# Editing a minibinder against a STAS/SEC14 domain protein

The starting design is a 66-residue minibinder of three helices, the first and third of which lie against a STAS/SEC14 domain-containing protein from Hymenobacteraceae. All structures and binding outcomes here are computed, and none is measured.

Target sequence: MTQEYKNIFGKAFLNVTVDRVNRWVHTDWFGYLTEDNVRTGALAYTEAVRNSGFTCVLNDTSRVVGGWDHSLSWVVNEWSPQAAVAGVEHFALITTPESFAEVTANNFYSSITAFEVQIFDSLGKAQQWLQQYSLRKRILNR

Starting design: MKNFSEQQKKQMKIMIEYFVEQGFDRKDLEEIVKDVIKNHPDMSAQELAEEAQKRIVEAAEERLKQ

Structure prediction before any mutation:
Amino acid sequence: MTQEYKNIFGKAFLNVTVDRVNRWVHTDWFGYLTEDNVRTGALAYTEAVRNSGFTCVLNDTSRVVGGWDHSLSWVVNEWSPQAAVAGVEHFALITTPESFAEVTANNFYSSITAFEVQIFDSLGKAQQWLQQYSLRKRILNR
Amino acid sequence: MKNFSEQQKKQMKIMIEYFVEQGFDRKDLEEIVKDVIKNHPDMSAQELAEEAQKRIVEAAEERLKQ
């Protein structure tokens, strides 16, 4: 199941997919993200984490335009504890090398303590890392 | 004066193209970026991009309310 969120221009800024094969929530972000876009999107996919019972997030910001520094404090200090309570344990963050969004992502990585975060420049590497944790749970017949 | 790397220039161009795709006039966007750079000599490229995008979005939101 995929849920789409649209910005004030009528274009998708976030797709949230509950991936039941890989057992993670996949978040695919697009374009310039306002503070409201980040807040709305982050809270929405946190509920997807809670409802699925999954503990892994595949967070793709490779198509984000510009940075999201305006939201960094809120994401680290307000959102991340809520996300941890919702069940997030491992968070893969995909960025484009040398982009403005990568700068924000590196600052996020250095500040976050609520769950494990790793930064990747490729979807495949991010998926491989997450699968070490997400597919482990399939043995427990959930 | 602040000198931008080639990658920073590329990222600024990507930002402008994104807003052109949303329907904004390219010359208006370029003027906003020039004005932000001129008026904030101490900002990094990241900070300048953020300020420019903020001003562009504020202008867009103002128009949608009208």
């Amino acid at each position: 199941m995929t849920q789409e969120y649209k910005n004030i221009f009528g274009k998708a800024f976030l797709n949230v997919t509950v991936d039941r094969v890989n057992r993670w929530v996949h978040t695919d972000w697009f374009g310039y993200l306002t503070e409201d876009n980040v807040r709305t999107g982050a809270l929405a996919y946190t509920e997807a984490v809670r409802n699925s019972g999954f503990t892994c997030v595949l967070n793709d910001t490779s198509r984000v335009v510009g940075g999201w520094d305006h939201s960094l404090s809120w994401v680290v200090n307000e959102w991340s504890p809520q996300a941890a309570v919702a069940g997030v344990e491992h968070f893969a963050l995909i960025t484009t090398p040398e982009s403005f969004a990568e700068v924000t992502a590196n600052n996020f990585y250095s500040s976050i303590t609520a769950f494990e975060v790793q930064i990747f420049d490729s979807l495949g590497k991010a998926q491989q890392w997450l699968q070490q944790y997400s597919l482990r749970k399939r043995i427990l017949n959930r | 004066m602040k000198n931008f790397s080639e990658q920073q220039k590329k990222q600024m161009k990507i930002m402008i193209e994104y807003f052109v795709e949303q329907g904004f006039d390219r010359k208006d966007l370029e003027e906003i970026v020039k004005d932000v750079i001129k008026n904030h000599p101490d900002m990094s490229a990241q900070e300048l991009a953020e300020e420019a995008q903020k001003r562009i979005v504020e202008a867009a939101e103002e128009r949608l309310k009208q």

The site is mostly loops. On one side, the binder's Tyr18, Phe19, Gln53 and Val57 gather around the target's Tyr32, with the target's Phe9 close by. On the other, the binder's Gln11, Met12, Gln46 and Ala49 surround the target's Phe100, while the binder's Glu50 lies near the target's Asp69 and His70. Each variant is compared with the template, the best design so far, from which it is made.

## 1. Gln53Glu

The binder's Gln53, in helix 3, rests against the target's Tyr32. Carrying Gln53Glu, the binder is predicted to attach far less firmly. No reliable docked arrangement emerges. The side chain hardly changes shape, so the likely cost is a partly buried charge or the loss of a hydrogen-bond donor.

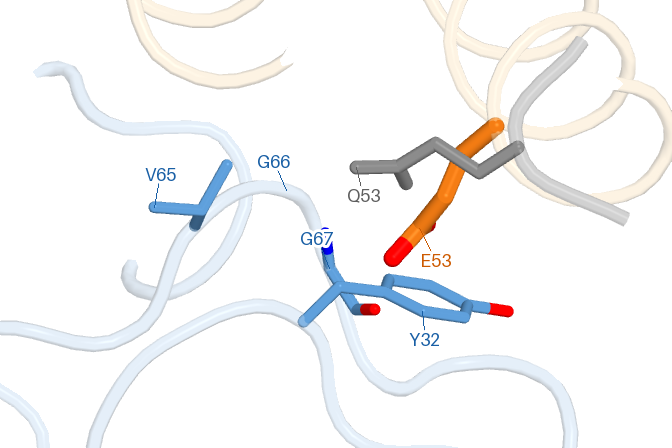
Gln53Glu laid onto the template's pose, with the old side chain gray, the new one orange and target residues Tyr32, Val65, Gly66 and Gly67 blue. Throughout, dashed lines are the polar contacts of just the one model drawn; only those that persist from model to model count as bonds in the text.

## 2. Phe19Asp

In helix 1, the binder's Phe19 touches the target's Phe9 and Tyr32. The Phe19Asp variant is predicted to bind less strongly than the template. Its placement is uncertain, but a small carboxylate is presumably a poor partner for aromatic rings.

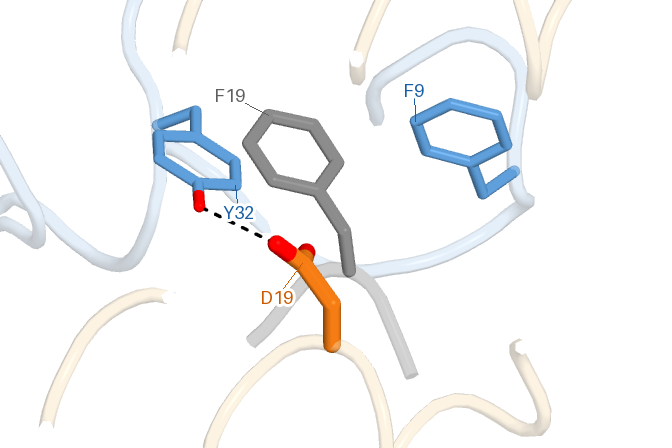
Phe19Asp beside the target's Phe9 and Tyr32.

## 3. Gln46Leu and Leu64Tyr

Both edits fall in helix 3. Gln46 hydrogen-bonds to the target's Asp69, Thr104 and Phe100 backbone, while Leu64 touches the target's Ile8. Together the edits greatly destabilize the modelled complex, leaving no dependable pose. Leucine cannot make glutamine's hydrogen bonds, which may explain the loss, though the tyrosine could also contribute.

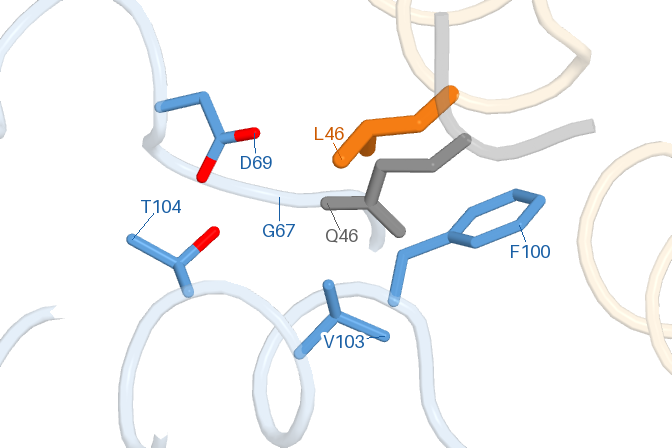
Gln46Leu among the target's Asp69, Phe100, Val103 and Thr104.

## 4. Gln7Lys and Gln11Leu

Early in helix 1, Gln7 meets the target's Glu98, and Gln11 lies against the target's Ser99 and Phe100. With both edits, the binder is expected to hold on much less firmly. Lysine near an acid and leucine near a ring look reasonable, but the variant cannot be placed with confidence, and neither edit can be singled out.

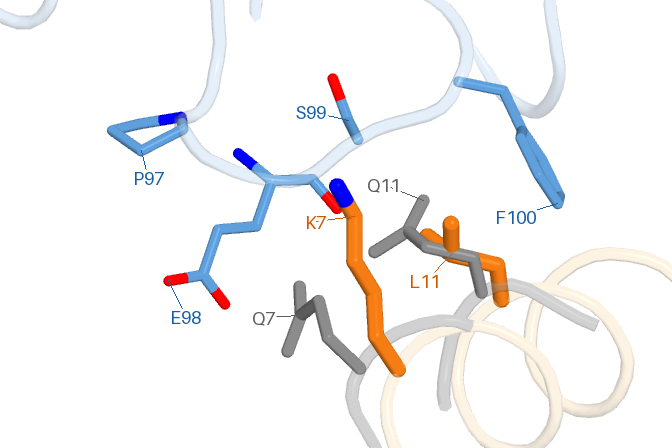
Gln7Lys and Gln11Leu near the target's Pro97, Glu98, Ser99 and Phe100.

## 5. Gln46Arg and Glu61Asp

Besides making hydrogen bonds, the binder's Gln46 leans on the target's Phe100 and Val103. Glu61, further along helix 3, only grazes the target's Ile8. This variant's computed binding is weaker than the template's. Arg46 forms a salt bridge with the target's Asp69, but the bonds to Thr104 and the Phe100 backbone disappear. That may be a poor trade, although the effect of Glu61Asp is not separated.

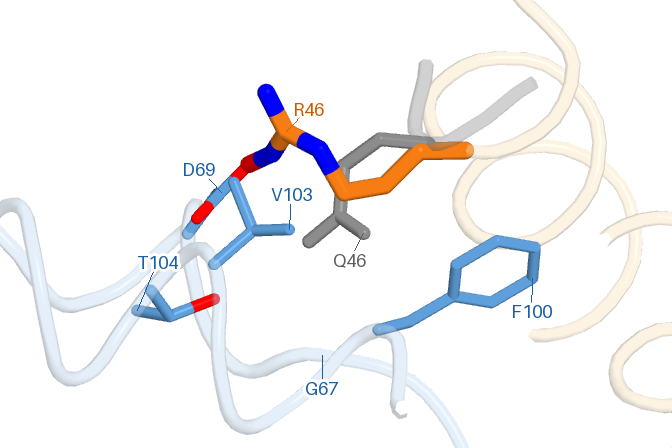
Gln46Arg with the target's Asp69, Phe100, Val103 and Thr104.

## 6. Gln7Tyr

The binder's Gln7, which sits against the target's Glu98, now changes alone. The edit sharply destabilizes the predicted complex, and no trustworthy pose remains. A bulky ring may fit poorly beside this target loop, but the modest original contact does not explain so large an effect.

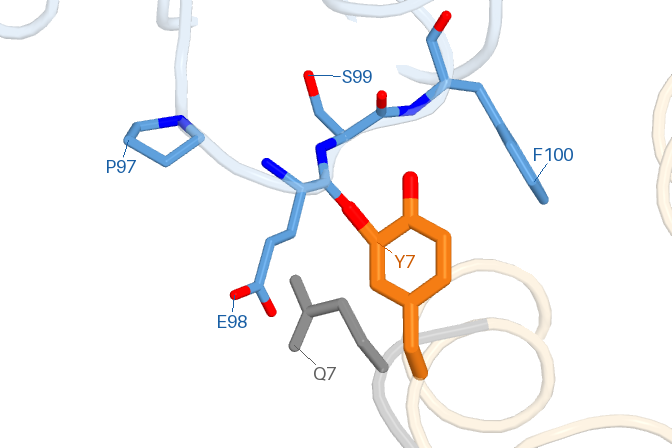
Gln7Tyr near the target's Pro97, Glu98, Ser99 and Phe100.

## 7. Tyr18Trp

Tyr18, in the binder's helix 1, hydrogen-bonds to the target's Asn7 and lies against Gly31, Tyr32 and Val65. Carrying Tyr18Trp, the binder is predicted to attach more firmly. Tryptophan gives up the hydrogen bond, keeps the packing and reaches the target's Phe9, while the binder's Ile14 slips off the target's Val65. The broader ring probably buries enough nonpolar surface to repay these losses. This variant becomes the template.

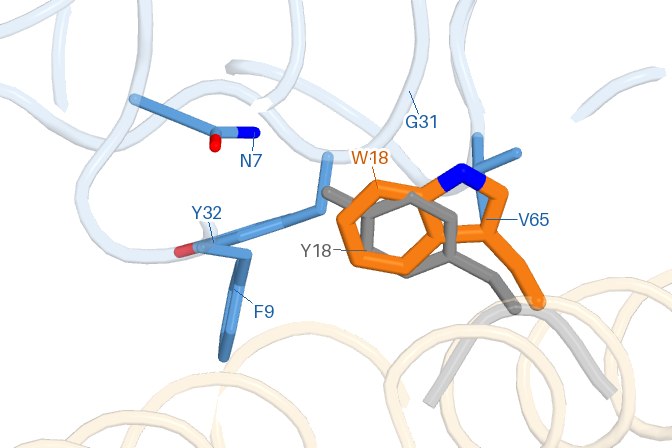
Tyr18Trp among the target's Asn7, Phe9, Gly31, Tyr32 and Val65.

## 8. Leu64Val

Near the binder's C-terminus, Leu64 touches the target's Ile8. The Leu64Val variant is modelled to bind about as strongly as the template. Valine makes no lasting contact, while the binder's Ile14 returns to the target's Val65. Either the lost contact matters little or the changes offset each other. The template keeps leucine.

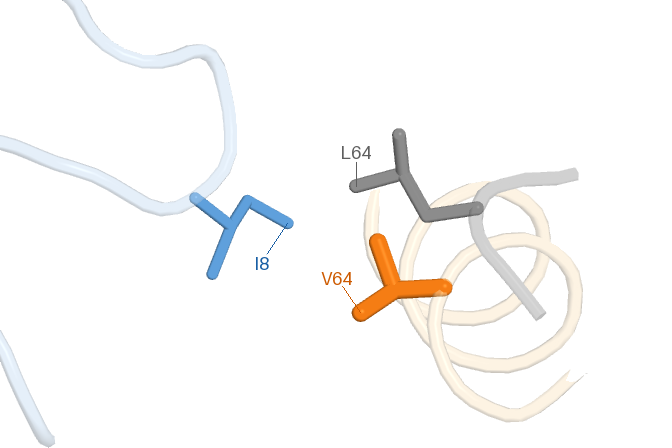
Leu64Val beside the target's Ile8.

## 9. Phe19Leu and Glu50Asn

The template's Phe19 touches the target's Tyr32. Its Glu50, in helix 3, hydrogen-bonds to the target's His70 backbone, close to the like-charged Asp69. The paired edits strongly destabilize the computed complex.

Leu19 contacts the target's Phe9 instead of Tyr32, and Asn50 bonds to the target's Asp69 but lets go of His70. The binder's Gln46 also loses its bond to the target's Thr104. Removing the repulsion apparently cannot repay these losses, though either edit could be responsible.

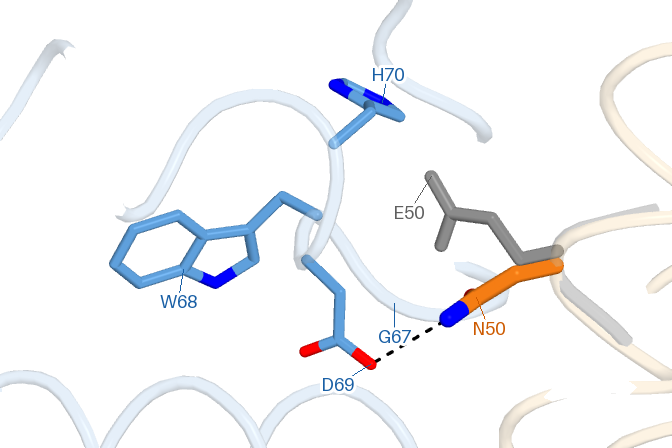
Glu50Asn beside the target's Gly67, Trp68, Asp69 and His70.

## 10. Gln46Lys

The binder's Gln46 still bonds to the target's Asp69, Thr104 and Phe100 backbone. With Gln46Lys, the binder is expected to attach less firmly. Lysine makes a salt bridge to Asp69 but drops the other bonds, and the binder's Glu50 loses hold of the target's His70. As with arginine, a charge pair seems to be worth less here than the amide's hydrogen bonding.

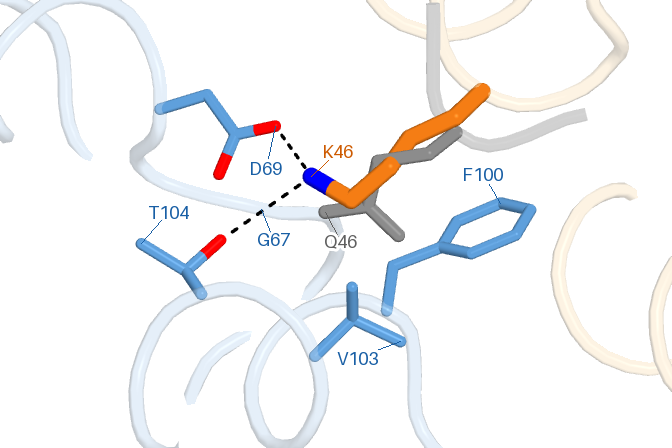
Gln46Lys among the target's Asp69, Phe100, Val103 and Thr104.

## 11. Glu47Gln and Val57Met

In helix 3, Glu47 has no persistent contact with the target, while Val57 touches the target's Tyr32 and Thr34. The variant is predicted to bind more strongly than the template.

Gln47 stays clear of the target, but Met57 keeps valine's contacts and extends to the target's Ile8 and Phe9. The binder's Gln53 also gains a bond to the target's Gly67 backbone. Methionine's flexible reach is the more visible explanation, though removing a negative charge may help too. Both edits are carried forward.

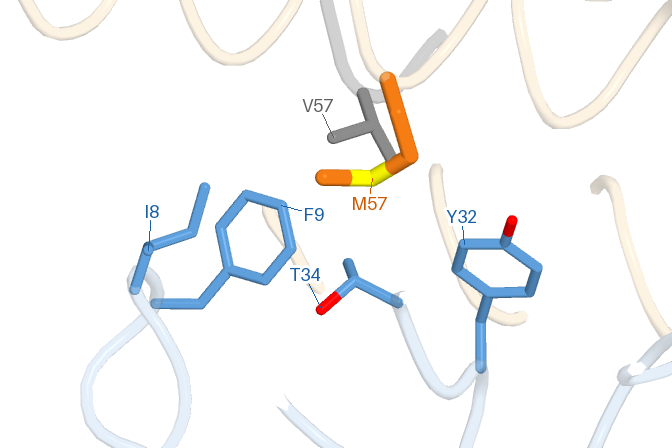
Val57Met with the target's Ile8, Phe9, Tyr32 and Thr34.

## 12. Ile14Lys and Met15Ile

These neighbours in helix 1 both touch the target's Val65 in the template. Editing them together stabilizes the modelled complex.

Lys14 only brushes the target's Val65, whereas Ile15 fits against Val65, Gly66 and Phe100. The binder's Glu50 gains bonds to the backbone of the target's Trp68 and Asp69, although its Gln46 loses the bond to the target's Thr104. The branched isoleucine may seat the helices better, but its contribution is not isolated. Both edits enter the template.

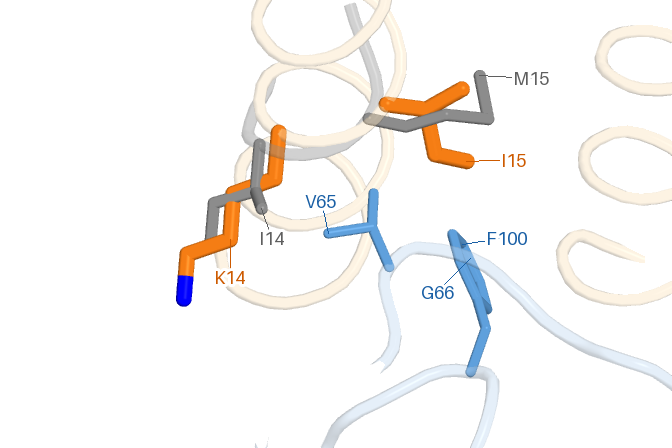
Ile14Lys and Met15Ile near the target's Val65, Gly66 and Phe100.

## 13. Met12Phe

Met12, in helix 1, now makes only glancing contact with the target's Phe100. Carrying Met12Phe, the binder is predicted to attach about as firmly as before. The new ring and the binder's Ala45 meet the target's Phe100, but the binder's Gln8 leaves it, so packing may simply be redistributed. The edit is not kept.

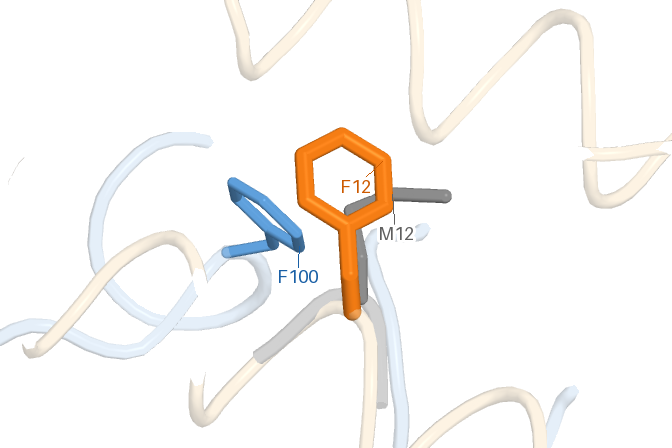
Met12Phe beside the target's Phe100.

## 14. Gln46Asn

The template's Gln46 bonds to the target's Asp69 and Phe100 backbone and touches Val103. The Gln46Asn variant is computed to bind less strongly than the template. Of those contacts, only Val103 remains. Asparagine offers the same amide on a side chain one carbon shorter, which suggests that reach matters as well as chemistry.

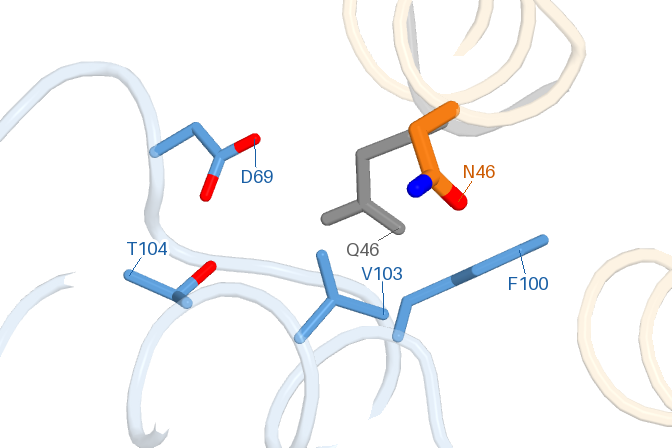
Gln46Asn with the target's Asp69, Phe100, Val103 and Thr104.

## 15. Glu31Lys

Glu31 sits in the binder's helix 2, away from the interface. Reversing its charge leaves the predicted stability of the complex essentially unchanged. Lysine finds no steady partner on the target either, which probably explains the indifference. The template keeps glutamate.

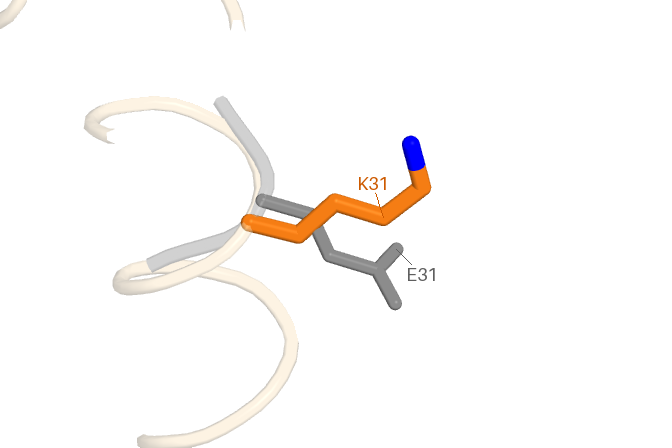
Glu31Lys, with no target residue near enough to be drawn.

## 16. Glu31Lys and Gln46Asn

This variant changes both the binder's remote Glu31 and its Gln46, which bonds to the target's Asp69 and Phe100 backbone. With the pair, the binder is expected to attach less firmly. Asn46 merely skims the target's Phe100 and Val103, and Lys31 stays out of contact. Given the two single edits, the shortened amide is the likely cause.

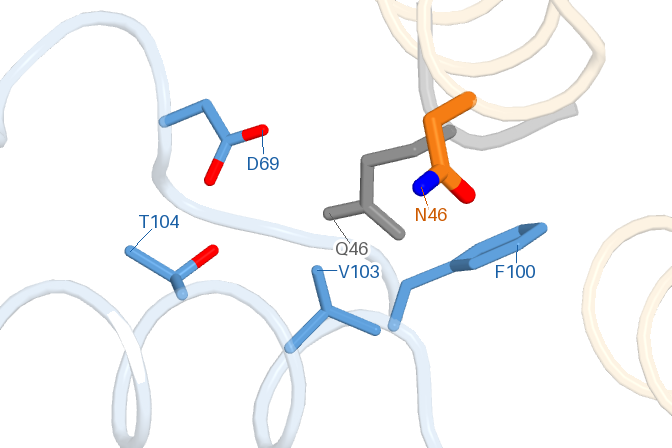
Gln46Asn in the paired variant, near the target's Asp69, Phe100, Val103 and Thr104.

## 17. Ile15Lys

The binder's Ile15 nestles against the target's Val65, Gly66 and Phe100. The Ile15Lys variant is predicted to bind far less strongly than the template. It has no well-defined placement, plausibly because burying a charge among nonpolar groups strips away its water without supplying a partner.

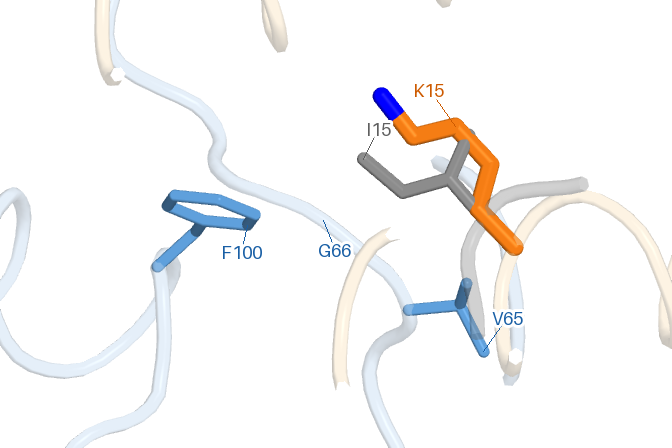
Ile15Lys among the target's Val65, Gly66 and Phe100.

## 18. Trp18Asn

The binder's Trp18 spans the target's Phe9, Gly31, Tyr32 and Val65. Trp18Asn greatly destabilizes the modelled complex. Asparagine retains only Val65, and the binder's Gln22 and Glu50 lose their bonds to the target's Lys11 and Trp68 backbone, respectively. Tryptophan, tyrosine and asparagine together suggest that this position rewards a broad aromatic surface.

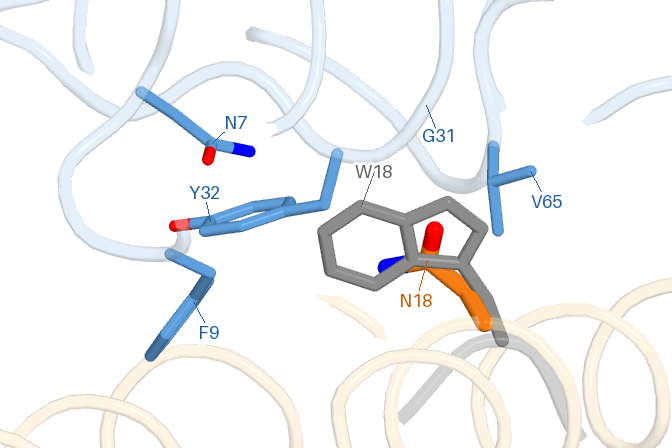
Trp18Asn with the target's Asn7, Phe9, Gly31, Tyr32 and Val65.

## The final design and what the target wants

The best design is variant 12, which carries Ile14Lys, Met15Ile, Tyr18Trp, Glu47Gln and Val57Met. It is predicted to bind far better than the starting design, and its interface is modelled with confidence.

Final design: MKNFSEQQKKQMKKIIEWFVEQGFDRKDLEEIVKDVIKNHPDMSAQQLAEEAQKRIMEAAEERLKQ

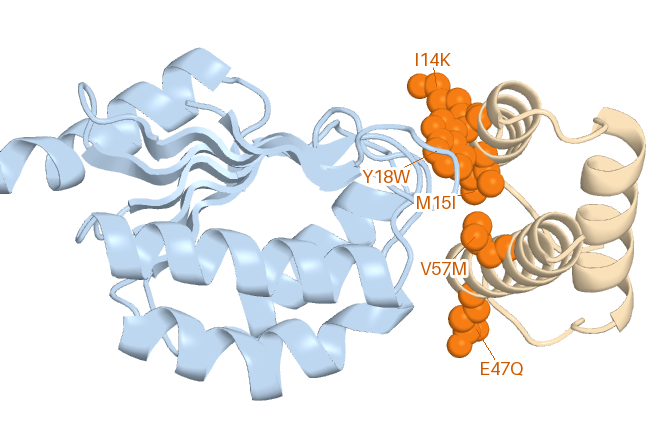
The whole final complex, with the target pale blue, the binder pale orange and the side chains that differ from the start as orange spheres.

The predictions favor generous nonpolar coverage of the target's Phe9, Tyr32, Val65 and Phe100. On the binder, that means a large aromatic at position 18, where tryptophan does best of those tried, and a hydrophobic residue at 15. Isoleucine at 15, methionine at 57 and phenylalanine at 19 suit this surface, although their advantage over other nonpolar residues is seen only in paired edits.

They also favor polar side chains of suitable length along helix 3. Glutamine at 46 links the target's Asp69 to its Phe100 backbone, and neutral glutamine at 53 lies against the target's Tyr32 and bonds to its Gly67 backbone. Glutamate at 50 engages the target's backbone from Trp68 to His70 despite the nearby acid. The binder's glutamines at 7 and 11 are best retained, though the reason is unclear and 11 is never changed alone.

There is some latitude at binder positions 12, 31 and 64, where phenylalanine, lysine and valine, respectively, make little predicted difference. The changes to avoid are a charge at 15, 19 or 53, a small polar residue at 18, tyrosine at 7, and any exchange of the glutamine at 46 for a shorter amide or a salt bridge.